# Side-chain changes in a minibinder against a Listeriaceae protein

The target was the two component regulator three Y domain-containing protein from Listeriaceae.

Target sequence: MENKIEQASIQHVEVFFNKAYLQIKAMSTDPNQELMYAFYVYKTGEVDAIEKSAYKKFDTHQLEITAPGEYRVKVFAKNKNTGKVMTQSSKTVQYTMIKDY

Starting minibinder sequence: SKEEEREEIREFYRMLMVAMAGLEEMSPKQLAFQVRMFLPPKEVKRLEKKLGGSDSAKRRALREIKRLFRKLYERLKKLQ

In silico complex, binder last:
């Protein structure tokens, strides 16, 4: 009988700025699950996601950010066997200015 | 599909290249995140311990991270 484990496919989503690159890691609750991951990136104040990835096997994603602001990431984890999709969002993260001007 | 898998590997390869270029400038906390991004859980656990240790342990961890990332880079290069 499936229980709480399947409902919480993603424990949390980690985000980090490496210079202008927003790096994203989805931390799954069970490494044995056969999951596919899609990443949507949002900037506060914008209605549509600024980035939408296709589903892929890697639990990581990265994009170059070109404007200062507040960002967050929503991860979709799709179980390949059941087709069920679970989502998890990151905390917001601030991107200030690139220091190289 | 096989084409989709190749594209995913290319994407991961590009991400690794970005990380490798900046490792020398990263704090231990930033390095811990990079290892979580790219390395298997066993290596992550081991390296996180060193990154939380002495200055000499942190320096050794950086050297190991550079070696492991280069090894992964070479492997991904062959898969393309």
């Amino acid at each position: 009988m499936e229980n709480k484990i399947e409902q919480a496919s993603i424990q949390h989503v980690e985000v980090f700025f490496n210079k202008a690159y927003l790096q994203i890691k989805a931390m799954s609750t069970d490494p044995n699950q056969e999951l596919m991951y899609a990443f949507y990136v949002y900037k506060t104040g914008e209605v549509d996601a600024i980035e939408k990835s296709a589903y892929k096997k890697f639990d990581t994603h990265q994009l170059e950010i070109t404007a200062p602001g507040e960002y967050r990431v929503k991860v979709f984890a799709k179980n390949k066997n059941t087709g069920k999709v679970m989502t998890q969002s990151s905390k917001t993260v601030q991107y200030t200015m690139i220091k190289d001007y | 599909s096989k084409e989709e898998e190749r594209e995913e590997i290319r994407e991961f390869y590009r991400m690794l290249m970005v990380a490798m270029a900046g490792l020398e400038e990263m704090s231990p906390k930033q390095l811990a995140f990079q290892v979580r991004m790219f390395l298997p859980p066993k290596e992550v656990k081991r390296l996180e311990k060193k990154l939380g240790g002495s200055d000499s342990a942190k320096r050794r961890a950086l050297r190991e991270i550079k070696r492991l990332f280069r090894k992964l880079y070479e492997r991904l290069k062959k898969l393309q």

All structures and effects described here were computed predictions, and none was confirmed by experiment.

## The second helix and the target's strands

The first mutant, Ile9Ala/Phe33Tyr, altered the binder's first and second helices. Ile9 had rested against target Phe58, and Phe33 had lain across target Glu14, Phe16, Gln23 and Lys25. With these changes in place, predicted binding was far weaker than for the parent sequence, meaning the best design so far. No reliable pose emerged, so lost packing at position 9 could not be separated from a poorly accommodated hydroxyl at 33.

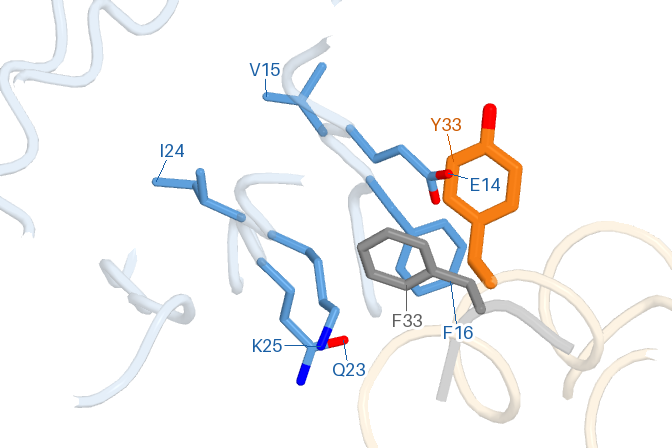
Phe33Tyr is shown near target Glu14, Phe16, Gln23 and Lys25, with the old side chain gray, the new one orange and target residues blue. Dashes in these pictures mark polar contacts in a single prediction; the text follows the consensus of the predictions, so the two can differ.

Arg36Asn/Met37Tyr replaced an arginine that formed a salt bridge with target Glu14 and a backbone hydrogen bond to Lys25, and a methionine that touched target Gln23, Lys25 and Thr60. The prediction classed this mutant as strongly affinity-reducing. Asn36 kept the backbone bond and met target Met27, while Tyr37 traded target Lys25 for a hydrogen bond to Gln62. The missing salt bridge and loosened first-helix contacts probably outweighed these gains.

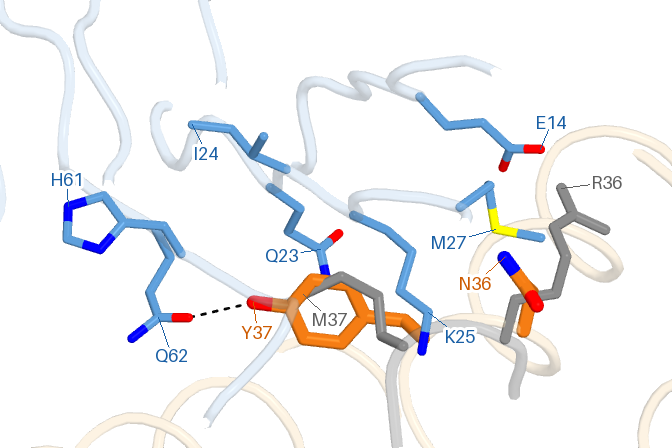
Arg36Asn/Met37Tyr is shown with target Glu14, Gln23, Lys25, Met27 and Gln62.

## Charged contacts around the target's loops

In Glu8Arg/Met26Glu, the original Glu8 had leaned on target Lys56 and Phe58 and hydrogen-bonded to the Lys57 backbone, while Met26 had only grazed target Asn18. As a result of the changes, computed affinity fell sharply. The binder could not be placed reliably, perhaps because the target's lysines repelled the arginine.

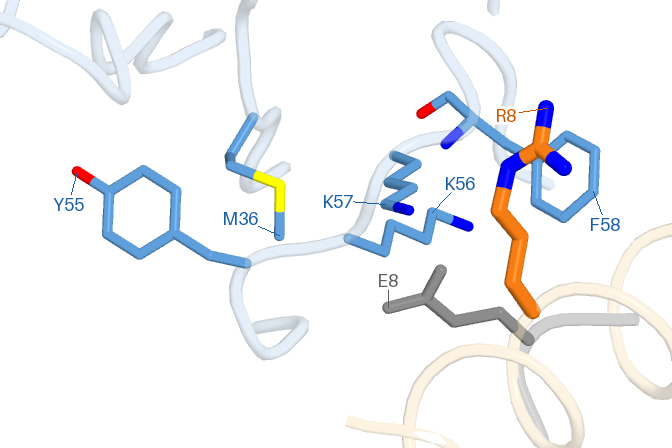
Glu8Arg is laid onto the parent pose beside target Lys56, Lys57 and Phe58.

Glu25Arg/Arg36Val changed the binder's salt-bridge partners for target Lys19 and Glu14, respectively. With this pair installed, the design was predicted to be a far inferior binder. Its pose was uncertain, but the loss of complementary charges was a plausible cause.

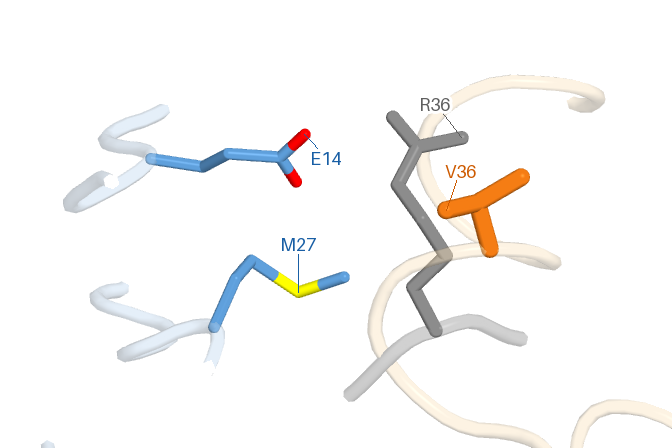
Arg36Val is laid onto the parent pose near target Glu14 and Met27.

Glu8Ser/Val18Leu shortened the glutamate on the target's Lys56 to Phe58 loop and enlarged a valine lying against target Tyr21 and Gln62. When it was introduced, the modelled complex was weaker. Ser8 kept the packing but lost the bond to the target's Lys57 backbone, probably for lack of reach, and Leu18 touched only target Tyr21.

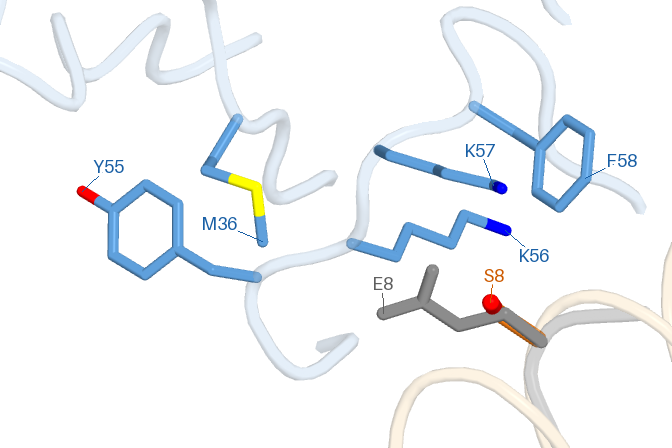
Glu8Ser is shown beside target Lys56, Lys57 and Phe58.

Glu8Phe/Arg36Trp put aromatic rings where binder side chains had bonded to the target's Lys57 backbone and Glu14. Contact with the target was expected to weaken greatly. No dependable pose was found, although neither ring could be expected to reproduce those polar interactions.

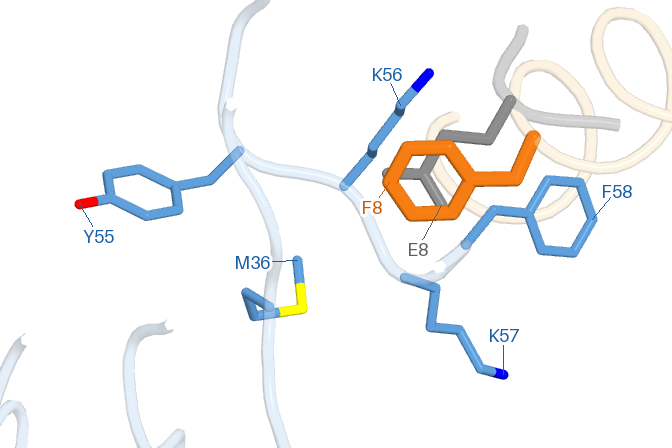
Glu8Phe is shown with target Tyr55, Lys56, Lys57 and Phe58.

Glu8Lys/Ile9His changed neighbouring binder residues that both touched target Phe58. With it in place, predicted binding was far weaker than for the parent sequence. Lys8 retained only that contact, His9 found no stable partner, and binder Glu11 and Met15 lost target His61. As with arginine, a positive charge probably suited this lysine-bearing loop poorly.

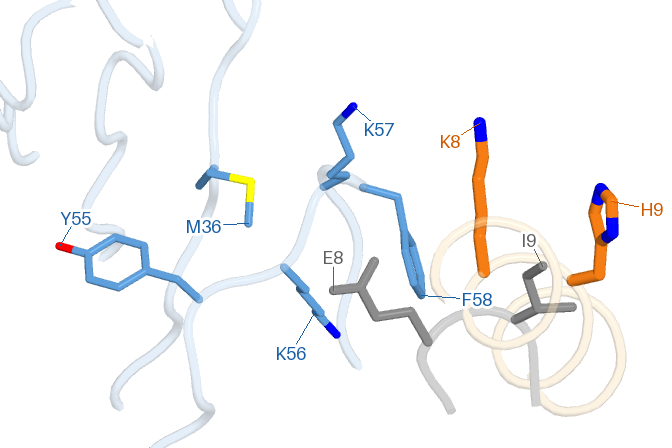
Glu8Lys/Ile9His is shown beside target Lys56, Lys57 and Phe58.

## The middle of the first helix and its surroundings

Phe12Val/Gln34Asn trimmed a ring that rested on target Phe58 and an amide that hydrogen-bonded to target Gln23. The mutant was computed to be strongly affinity-reducing. Both side chains may have fallen short of their partners, but there was no trustworthy pose to check.

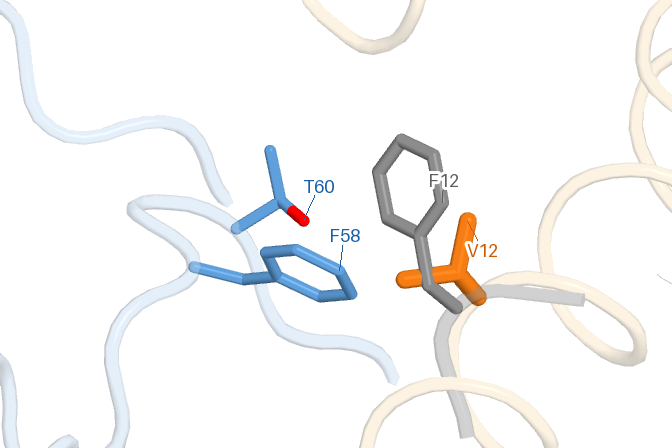
Phe12Val is shown with target Phe58 and Thr60.

Met15Leu/Phe33Tyr replaced the methionine lying along target Thr60, His61 and Gln62, and again added a hydroxyl to the ring beside target Phe16. As a result, predicted affinity dropped steeply. The binder's placement was unresolved. The recurrence cast suspicion on Tyr33, though that change was never tested alone.

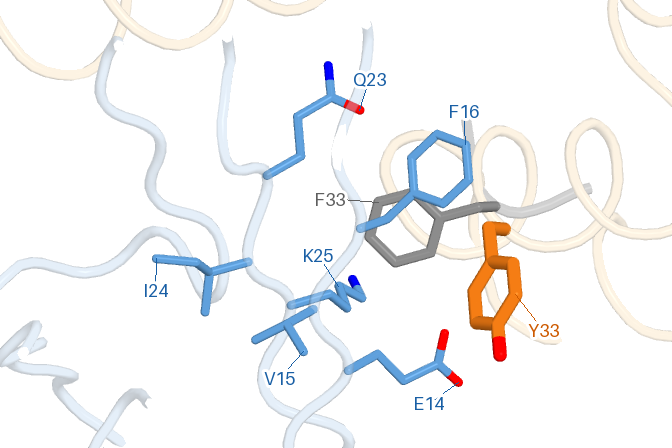
Phe33Tyr is shown among target Glu14, Phe16, Gln23 and Lys25.

Glu11Val/Met15Thr changed the same methionine along with Glu11, which had formed a salt bridge with target Lys56 and a hydrogen bond to His61. With both installed, the design was predicted to be an inferior binder. The pose shifted: Val11 met target Gln62, Thr15 hydrogen-bonded to it and touched target Tyr21, and binder Glu8 left its loop contacts. Glu11 may have helped hold the helix in register.

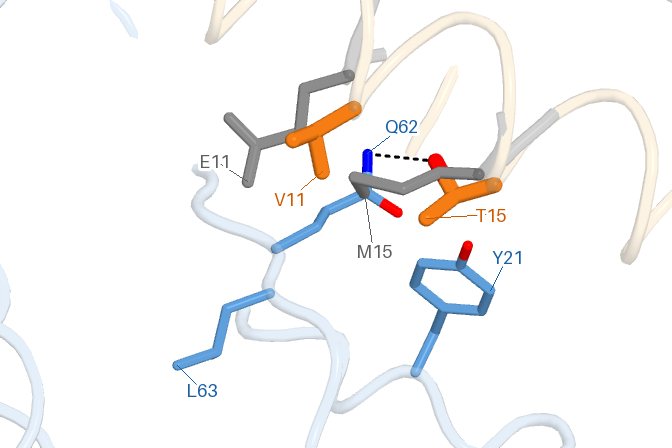
Glu11Val/Met15Thr is shown near target Tyr21, Gln62 and Leu63, with the old binder laid onto the new pose.

Phe12Tyr/Met15Glu, still made from the starting design, altered the ring on target Phe58 and the methionine along target Thr60 to Gln62. When it was introduced, the modelled complex was far tighter, and this mutant became the parent sequence. Tyr12 touched both target Phe58 and Thr60. Glu15 preserved the methionine's packing and added a hydrogen bond to target Thr60 and a salt bridge to Lys56, although binder Arg36 and Met37 lost their contacts with target Lys25. A long side chain with a polar tip appeared to suit this polar surface, but the credit could not be divided between the changes.

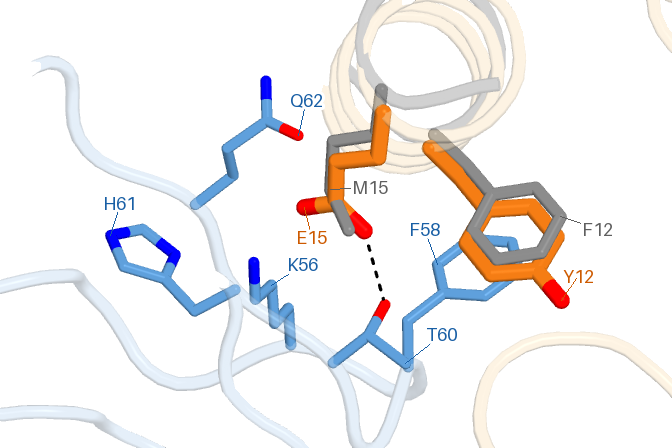
Phe12Tyr/Met15Glu is shown with target Lys56, Phe58, Thr60, His61 and Gln62.

Tyr12Val/Ala19Tyr removed the ring from target Phe58 and Thr60 and enlarged an alanine that scarcely reached target Asn18 and Gln23. When it was applied, contact was expected to weaken greatly. No convincing pose resulted. Valine may again have been too small, and Tyr19 may have crowded the interface.

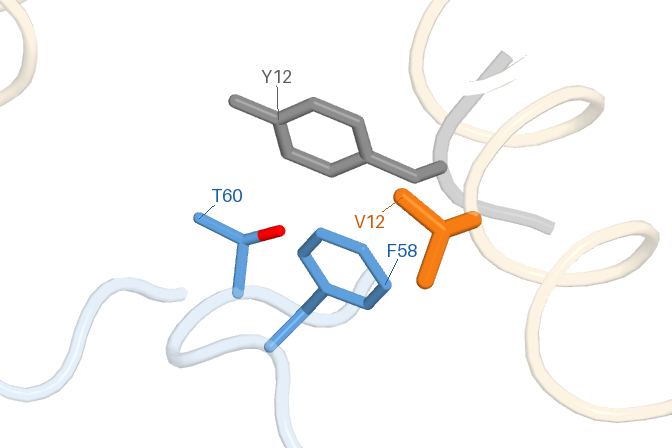
Tyr12Val is shown beside target Phe58 and Thr60.

Ala19Ser/Met26Phe changed that same alanine and the binder's loop methionine, which had brushed target Asn18. With it in place, predicted binding was stronger, and both changes were carried into the parent sequence. Ser19 hydrogen-bonded to target Gln23, Phe26 settled against target Phe16 and Asn18, and binder Arg36 regained its backbone bond to target Lys25. Turning marginal contacts into firm ones probably explained the gain, though either change could have dominated.

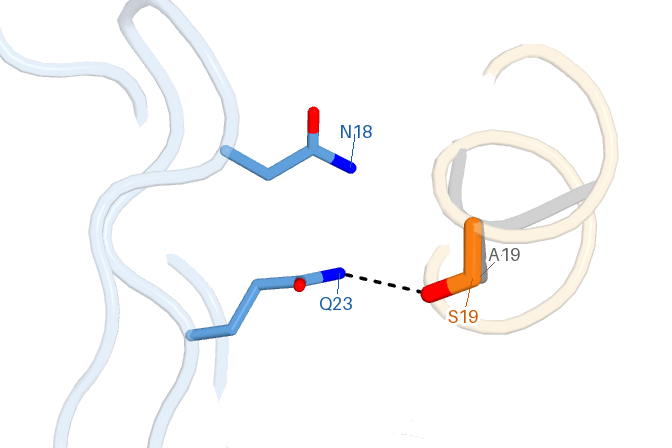
Ala19Ser is shown with target Asn18 and Gln23.

Glu5Leu/Glu15Asp replaced the salt-bridge partner of target Lys57 and shortened Glu15, which in this parent bonded to target Thr60 and lay along His61 and Gln62. As a result, computed affinity decreased. Leu5 hardly reached target Lys57, Asp15 touched only target Gln62, and binder Glu11 lost its bond to target His61. Charge alone seemed unable to maintain the contacts at position 15, although the lost bridge at 5 may also have mattered.

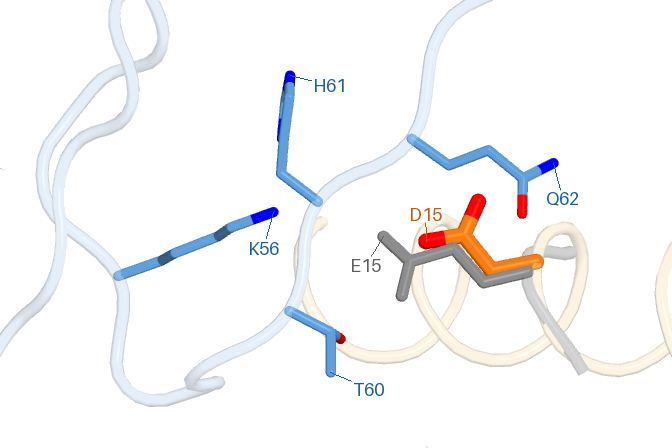
Glu15Asp is shown with target Lys56, Thr60, His61 and Gln62.

Tyr12Asn/Glu15Asn put short amides in place of the residues covering target Phe58 and Thr60 to Gln62. The prediction classed it as affinity-reducing. Asn12 kept target Phe58 and Asn15 kept target Gln62, but neither reached Thr60, again suggesting that length mattered.

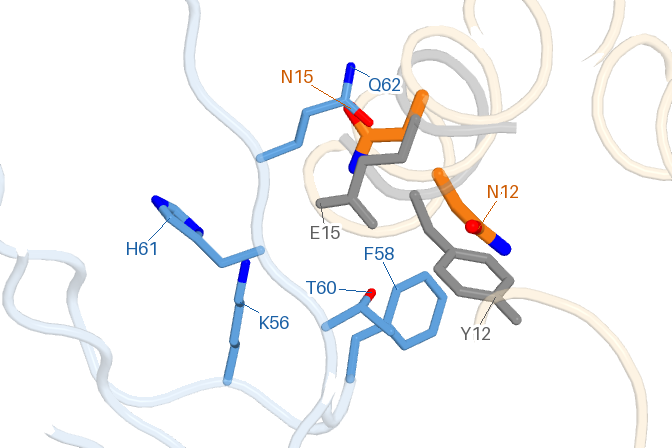
Tyr12Asn/Glu15Asn is shown near target Phe58, Thr60, His61 and Gln62.

Glu8Gln/Glu15Gln neutralised the glutamates bonded to the target's Lys57 backbone and Thr60 without shortening them. With it installed, the design was predicted to be a roughly equivalent binder, and the parent sequence was retained. Both glutamines reproduced the glutamates' packing and hydrogen bonds, while binder Tyr12 slipped off target Thr60. Reach and hydrogen bonding therefore seemed more important than negative charge at positions 8 and 15.

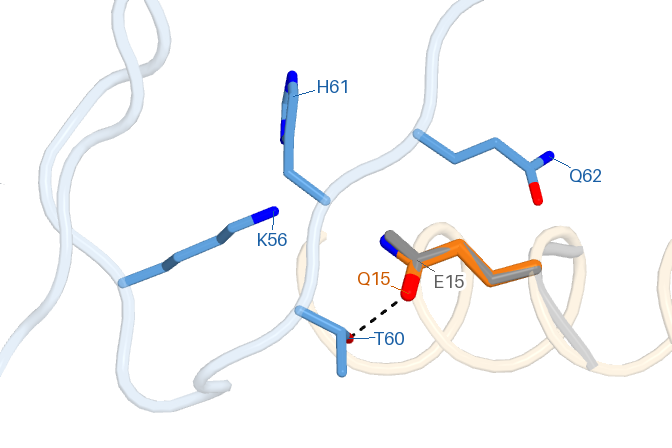
Glu15Gln is shown beside target Lys56, Thr60, His61 and Gln62.

## The binder's loop and the residues flanking it

Gln30Ala/Gln34Asn shortened the binder glutamines that touched target Phe16 and hydrogen-bonded to target Gln23, respectively. When it was introduced, the modelled complex was far weaker. Both new residues kept those interactions, but binder Phe26 lost target Phe16 and binder Glu15 no longer packed against target Thr60. These modest differences did not fully explain so large a drop.

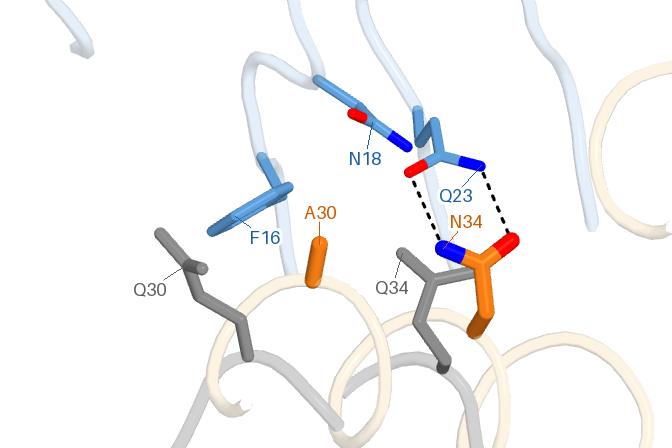
Gln30Ala/Gln34Asn is shown with target Phe16, Asn18 and Gln23.

Tyr12Trp/Phe26Thr enlarged the ring on target Phe58 and Thr60 and removed the ring on target Phe16 and Asn18. When it was applied, contact was expected to weaken markedly. Trp12 stayed on target Phe58 and hydrogen-bonded to Thr60, but Thr26 made no lasting contact. Binder Glu25 lost its bridge to target Lys19, while binder Val18 and Gln30 gained hydrogen bonds to target Asn18. Rearrangement around the binder's loop was a likely cost, though tryptophan's effect was not isolated.

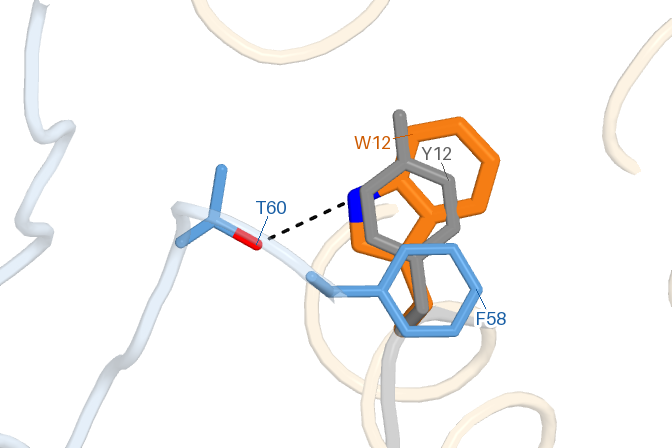
Tyr12Trp is shown with target Phe58 and Thr60.

Arg14Pro/Glu25Trp replaced an arginine that only skimmed target Gln62 and the glutamate paired with target Lys19. With it in place, predicted binding was far weaker than for the parent sequence. The complex had no well-defined pose. Proline probably disturbed the first helix, and tryptophan could not supply the salt bridge.

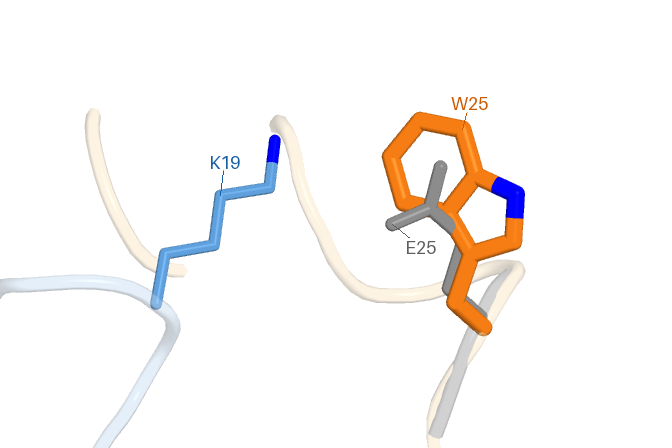
Glu25Trp is shown beside target Lys19.

## The whole interface

The best design carried Phe12Tyr/Met15Glu/Ala19Ser/Met26Phe. It was predicted to bind far better than the starting design, with a confidently modelled interface.

Final sequence: SKEEEREEIREYYRELMVSMAGLEEFSPKQLAFQVRMFLPPKEVKRLEKKLGGSDSAKRRALREIKRLFRKLYERLKKLQ

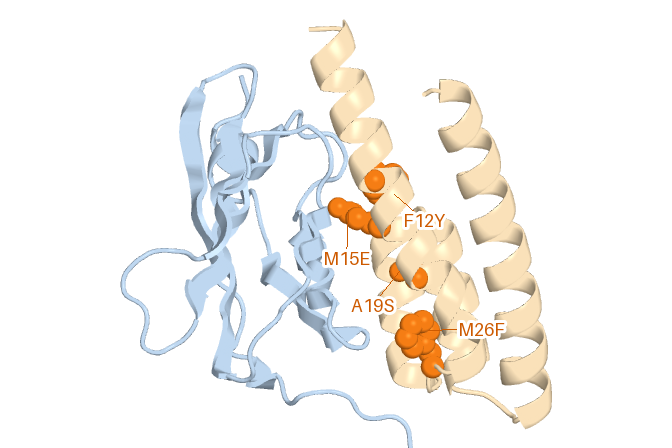
The whole final complex is shown with the target pale blue, the binder pale orange and the side chains that differ from the start as orange spheres.

Along the target's Lys56 to Gln62 stretch, the predictions favored long, hydrogen-bonding side chains at binder positions 8 and 15, where glutamate and glutamine served about equally. They also favored keeping binder Ile9 and Tyr12 against target Phe58. On the neighbouring strands, the preferred design placed a small polar Ser19 and a full-length Gln34 at target Gln23, with binder Phe26, Gln30 and Phe33 around target Phe16. Binder Val18 and Met37 supplied further packing, and binder Glu5, Glu11, Glu25 and Arg36 complemented target Lys57, Lys56, Lys19 and Glu14, respectively.

The predictions disfavored mutants with a positive, aromatic or short residue at binder position 8, a small one at 12, a shortened one at 15, tyrosine at 19 or 33, proline within the first helix, or the removal of those salt-bridge partners. Because every mutant carried paired changes, each preference at a single position remained an inference.